# Reshaping a minibinder against a Deinococcus helix-turn-helix protein

The target, from a Deinococcus helix-turn-helix domain-containing protein: MKSIPPLSTACPAIVPELLDSKQAAQLLNIGRNQVYELAHCGRLPHIKLGQRLRFPRTALLRWIEQEMAI

The starting design, an 84-residue minibinder: SSSLERAYRMLAQLIEEVIARSSRESSIPLKFVMVMLRHAHERGLSRRALARIVRRLERVMRRLGMLTRRYRRALRRIRRRIRA

A model of the two together, with the target as the first chain:
Amino acid sequence: MKSIPPLSTACPAIVPELLDSKQAAQLLNIGRNQVYELAHCGRLPHIKLGQRLRFPRTALLRWIEQEMAI
Amino acid sequence: SSSLERAYRMLAQLIEEVIARSSRESSIPLKFVMVMLRHAHERGLSRRALARIVRRLERVMRRLGMLTRRYRRALRRIRRRIRA
Repeated sequence: MKSIPPLSTACPAIVPELLDSKQAAQLLNIGRNQVYELAHCGRLPHIKLGQRLRFPRTALLRWIEQEMAI
Repeated sequence: SSSLERAYRMLAQLIEEVIARSSRESSIPLKFVMVMLRHAHERGLSRRALARIVRRLERVMRRLGMLTRRYRRALRRIRRRIRA
């Protein structure tokens, strides 16, 4: 790890590889309800772990690039 | 309508320009706005859908500190096209 800021934390923020709905909403700058809506209609990649949804970060980024491309 | 199609093209061009001027990390929500816009185009453009996307873009740009006077003017032009 390189040197850290004096007060806040030991290392740069590590973005989790498997996001919960709040983290996915923050990444996309949308509401949590919208994340659930997109996942429910099959438009947003996700994994179901029991009753919880998880959003693989790399899958989300890859999906964004694919949907932007022709 | 041709007015909505023109607004779509103007909006897409604006989003691409803002992405090009943003950092790699900052561009993620902007890229998602582009995805939303393309999906709206595929479903058939509506005034309501385009207006929602303009509001979302404006909010993202404001959060990123990118909502300059020039860009506010560009957004106003697009809104006028949506209503034409």

The site on the target is mostly helical. It combines hydrophobic residues, including L27, L28, L38, L61, W63, I64 and M68, with polar ones such as N29, Q34, E65 and E67. The binder meets it with its second and third helices. All structures are computed, and each swap's effect is inferred from predictions rather than measured. Every mutant is built from, and compared with, the current lead, the best design so far.

## 1. M36→Y

Binder M36, on the second helix, has no consistent contact with the target. With tyrosine there, the mutant ranks about level with the starting design, which remains the lead. Y36 hydrogen-bonds to target Q34, and binder F32 now meets target I64, but added contacts need not add up to an advantage.

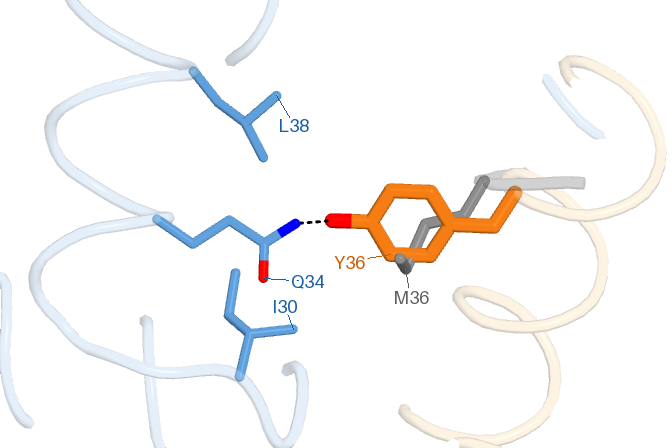
M36→Y, with the old side chain in gray, the new one in orange, and target I30, Q34 and L38 in blue. Dashes in these pictures mark polar contacts in a single prediction; the discussion ignores those that don't recur across predictions.

## 2. H39→W

One turn along, binder H39 rests against target W63 and hydrogen-bonds to target E67. The swap to tryptophan is expected to help, and this mutant becomes the current lead. W39 keeps both contacts and also reaches target L38 and R43, although binder V35 loses touch with target W63 and I64. The larger ring probably covers more surface while still offering an NH donor.

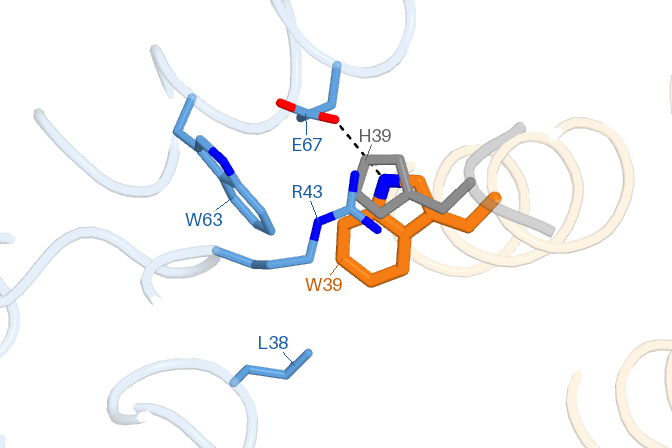
H39→W beside target L38, R43, W63 and E67.

## 3. F32→M

Binder F32, also on the second helix, nestles against target L28, I30 and W63. Methionine ranks far worse and is dropped. The mutant has no reliably predicted placement on the target, which suggests that a flexible chain cannot replace a broad, rigid ring in this hydrophobic patch.

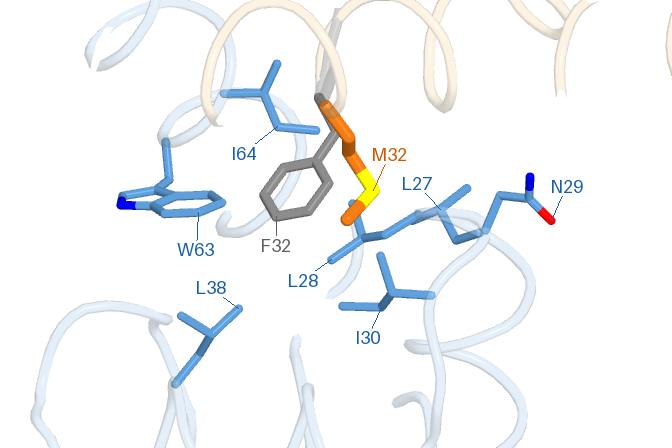
F32→M, overlaid on the earlier design's pose, among target residues including L28, I30 and W63.

## 4. R38→F and R56→E

On the second helix, binder R38 lies against target M68 and I70 and hydrogen-bonds to the M68 backbone. On the third, binder R56 bonds to target Q34 and the N29 backbone. Together the swaps are expected to hurt greatly, so the lead stands. No dependable complex emerges. Losing two positively charged hydrogen-bond donors may be the cause, but this mutant cannot separate their effects.

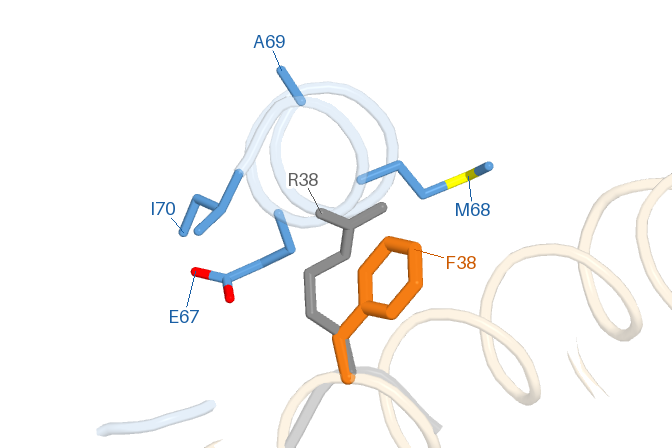
R38→F near target E67, M68, A69 and I70.

## 5. I28→V and K31→G

Earlier in the second helix, binder I28 touches target L27 and L61, while binder K31 lies along target I64, E65 and M68 and forms a salt bridge with E65. The double mutant ranks far worse and is discarded. Its position on the target is uncertain. Both swaps remove nonpolar surface, and glycine also gives up the charge and may loosen the helix.

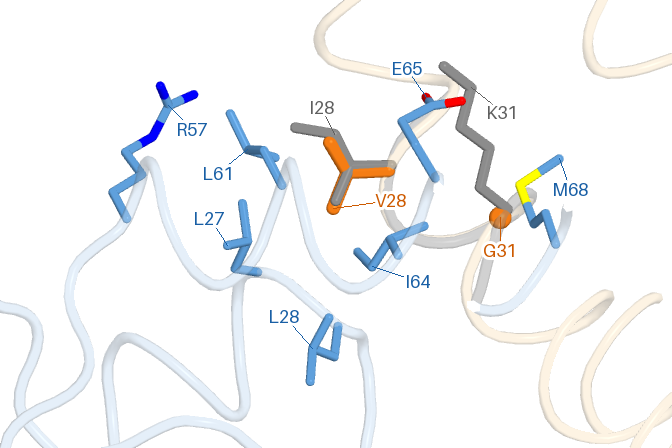
I28→V and K31→G, overlaid on the earlier design's pose, near target L27, L61, I64, E65 and M68.

## 6. R24→E

Binder R24 belongs to the second helix but makes no lasting contact with the target. Reversing its charge is expected to help, and E24 joins the current lead. The glutamate has no regular partner on the target either, so the contacts do not explain the gain.

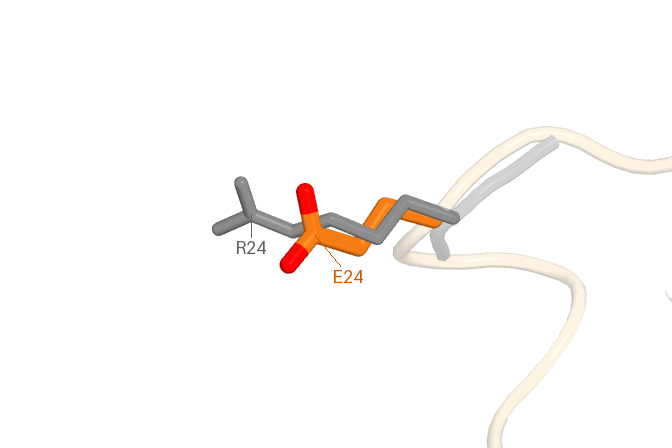
R24→E, with no target residue near enough to draw.

## 7. R38→Y and R63→N

Binder R38 now hydrogen-bonds to the backbone of target E67, M68 and I70, and binder R63, on the third helix, bonds to target N29. This pair of swaps ranks worse and is not kept. N63 preserves its bond, but Y38 merely leans on target M68. Binder R56 also loses its bond to the target N29 backbone. The missing backbone bonds plausibly outweigh a new salt bridge between binder E25 and target R57.

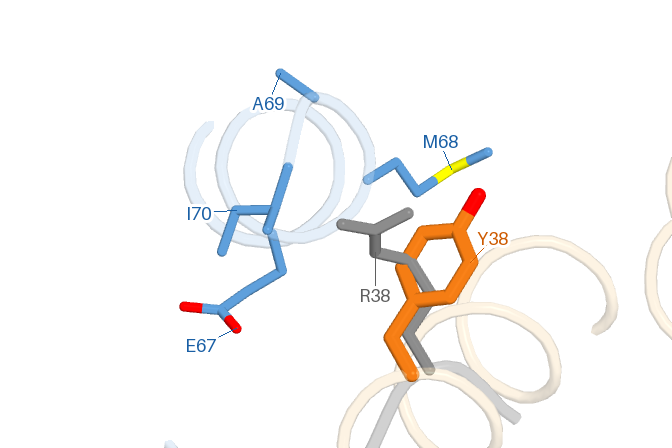
R38→Y beside target E67, M68, A69 and I70.

## 8. W39→Q

Binder W39 spans target L38, R43 and W63 and hydrogen-bonds to target E67. Glutamine is expected to hurt badly, so tryptophan stays. Q39 only grazes target R43, W63 and E67, although binder V35 regains its contact with W63. Glutamine can also donate hydrogen bonds, so the broad aromatic face is probably what it lacks.

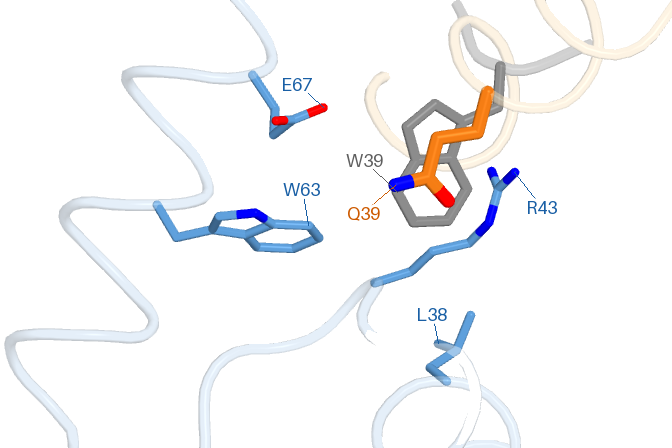
W39→Q with target L38, R43, W63 and E67.

## 9. R38→F

Here the only residue replaced is binder R38, which bonds to the backbone at the target's C-terminal end and touches target M68 and I70. The mutant ranks far worse, leaving the lead unchanged. F38 retains only the contact with M68, presumably because its ring has no donor for backbone carbonyls. In this lead, the swap does heavy damage even without R56→E.

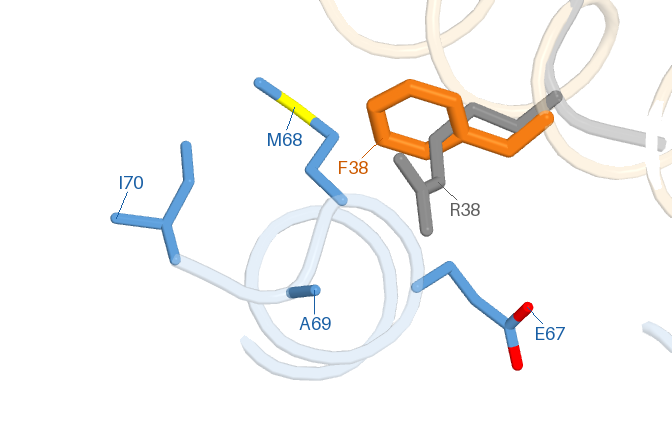
R38→F alongside target E67, M68, A69 and I70.

## 10. V60→S and L64→V

On the third helix, binder V60 sits against target N29, while binder L64 has no persistent target contact. The mutant ranks better, and both swaps carry forward. S60 hydrogen-bonds to N29, binder R63 gains a bond to the backbone of target Q26, and V64 still lacks a regular partner. A small hydroxyl group may suit the target's polar amide, though the gain cannot be assigned to either swap alone.

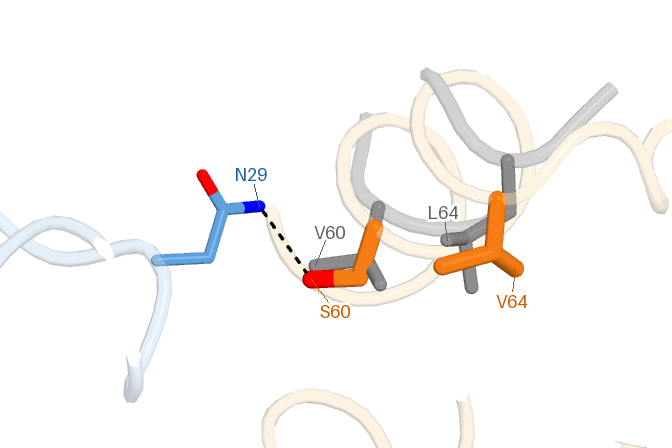
V60→S and L64→V, shown with target N29.

## 11. M34→A and M36→Q

Of these two second-helix methionines, binder M34 presses on target M68 and binder M36 has no stable target contact. Replacing both is expected to help, and the mutant takes the lead. A34 only brushes M68, while Q36 lightly meets target I30 and Q34. Binder R38 trades its M68 contacts for a salt bridge with target E67, and binder R56 loses its bond to the target N29 backbone. The new charge pair may account for the benefit, but neither swap is tested by itself.

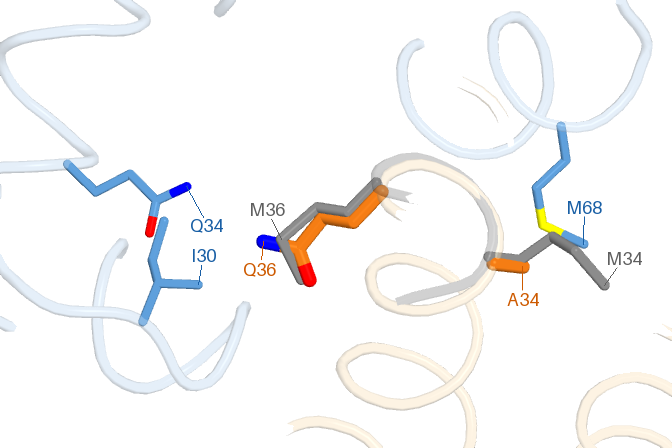
M34→A and M36→Q with target I30, Q34 and M68.

## 12. I28→V and R38→K

Binder I28 contacts target L27 and L61. Binder R38 touches target I70 and holds target E67 through a salt bridge and a backbone hydrogen bond. The ranking is essentially unchanged by these swaps, and the current lead is retained. V28 reaches the same two leucines, and K38 keeps just the backbone bond. These conservative replacements seem to preserve enough of the chemistry, which hints that K31→G is the costlier swap in mutant 5.

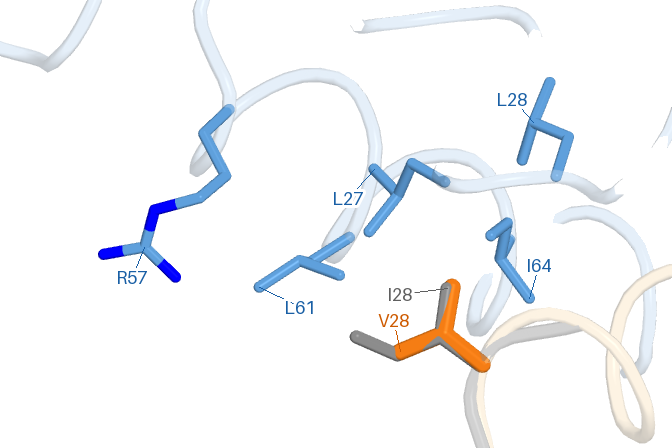
I28→V among target L27, L28, R57, L61 and I64.

## 13. I28→Y and R63→Q

Binder I28 again starts against target L27 and L61, while binder R63 lies on target N29 and bonds to both it and the target Q26 backbone. The mutant ranks far worse and is set aside. Y28 meets target L61 and I64 but misses L27, and Q63 keeps only the bond to N29. The ring may be too bulky, the glutamine too short, or both.

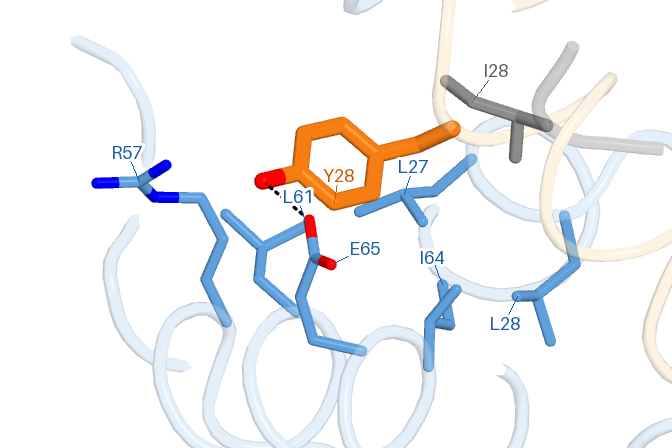
I28→Y near target residues including L27, L61 and I64.

## 14. K31→E and R38→H

Binder K31 and R38 form salt bridges with target E65 and E67, respectively. Changing both is expected to hurt severely, and neither swap is adopted. The prediction yields no trustworthy arrangement of the two chains, perhaps because both attractions to this acidic stretch are compromised at once.

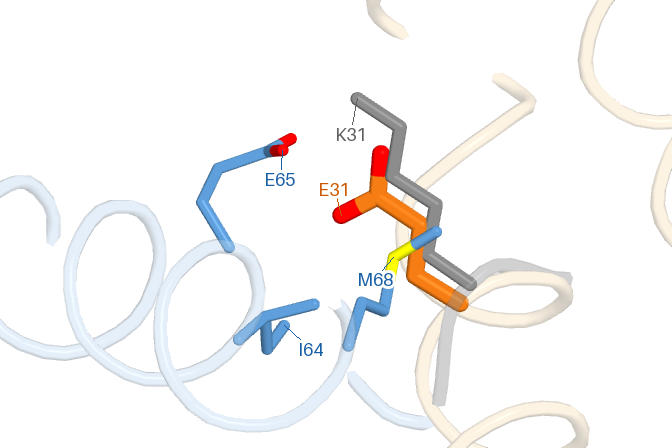
K31→E, overlaid on the earlier design's pose, with target I64, E65 and M68.

## 15. K31→E

This swap isolates binder K31, which runs along target I64 and M68 and pairs with target E65. Glutamate alone also ranks far worse, so lysine remains. Again the binder cannot be placed with confidence. The likely reason is that an attraction to E65 becomes a repulsion, while the shorter side chain offers less nonpolar surface.

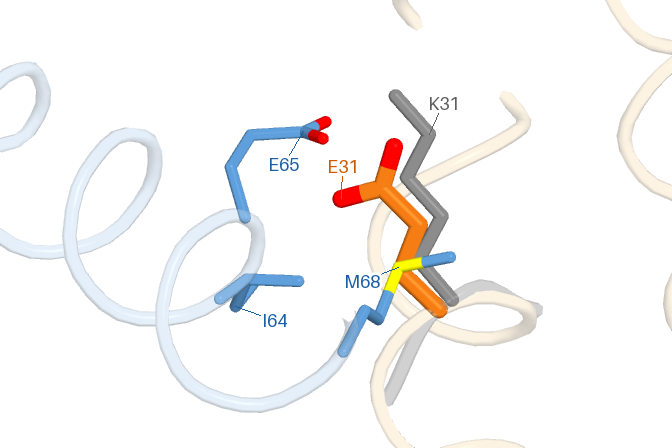
The single swap K31→E, overlaid on the earlier design's pose, beside target I64, E65 and M68.

## 16. A34→V and S60→H

Binder A34 skims target M68, and binder S60 hydrogen-bonds to target N29. With both enlarged, the mutant ranks worse and is not carried forward. V34 makes fuller contact with M68, but H60 finds no consistent partner. Binder P29 now meets target N29. Meanwhile, binder K31 leaves target I64, binder R38 loses its salt bridge, and binder R63 its bond to target Q26. The extra bulk may disturb the fit, though either swap could be responsible.

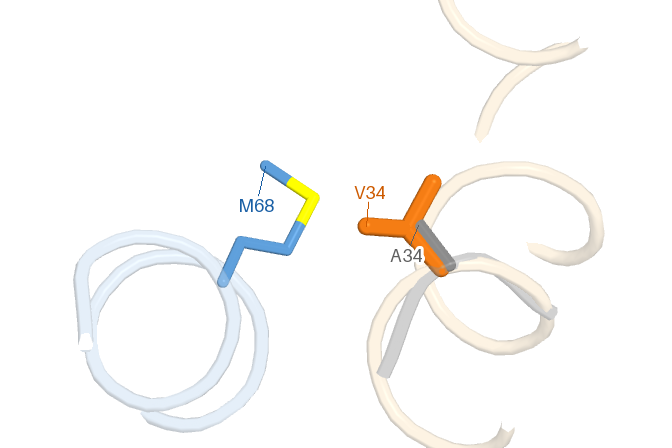
A34→V next to target M68.

## The final design and what the target favors

The best design overall is mutant 11: SSSLERAYRMLAQLIEEVIARSSEESSIPLKFVAVQLRWAHERGLSRRALARIVRRLERSMRRVGMLTRRYRRALRRIRRRIRA

It carries R24→E, M34→A, M36→Q, H39→W, V60→S and L64→V. It ranks far better than the start, and its interface is predicted with confidence.

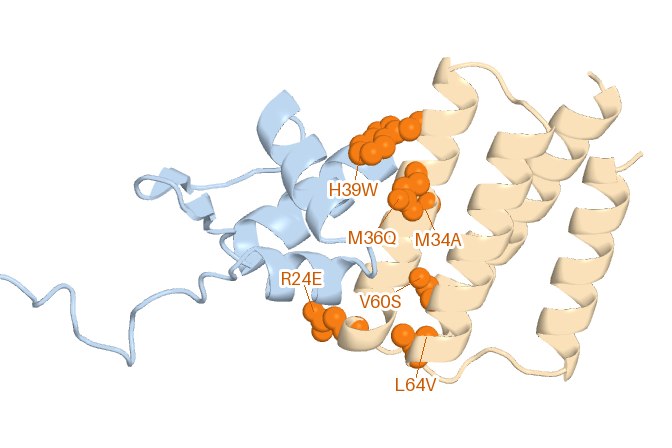
The whole final complex, with the target in pale blue, the binder in pale orange, and side chains that differ from the start as orange spheres.

The predictions favor a second helix with two aromatic anchors: phenylalanine at binder position 32, against target L28, I30 and W63, and tryptophan at 39, across target L38, R43 and W63. A branched aliphatic residue at 28 suits target L27 and L61. The target's E65 and E67 call for positive partners, namely lysine at 31 and arginine, or perhaps lysine, at 38, where a donor can also reach the target backbone.

On the third helix, the favored design meets target N29 with serine at 60 and arginine at 63, although these positions change only in paired swaps. The same caution applies to binder A34, Q36 and V64, while E24 is favored without an evident contact.

The predictions argue against trading the binder's anchors for slimmer, flexible chains, reversing the charge at 31, or placing a ring such as phenylalanine at 38. On the weaker evidence of paired swaps, they also discourage glycine at 31 and added bulk at 28, 34 and 60.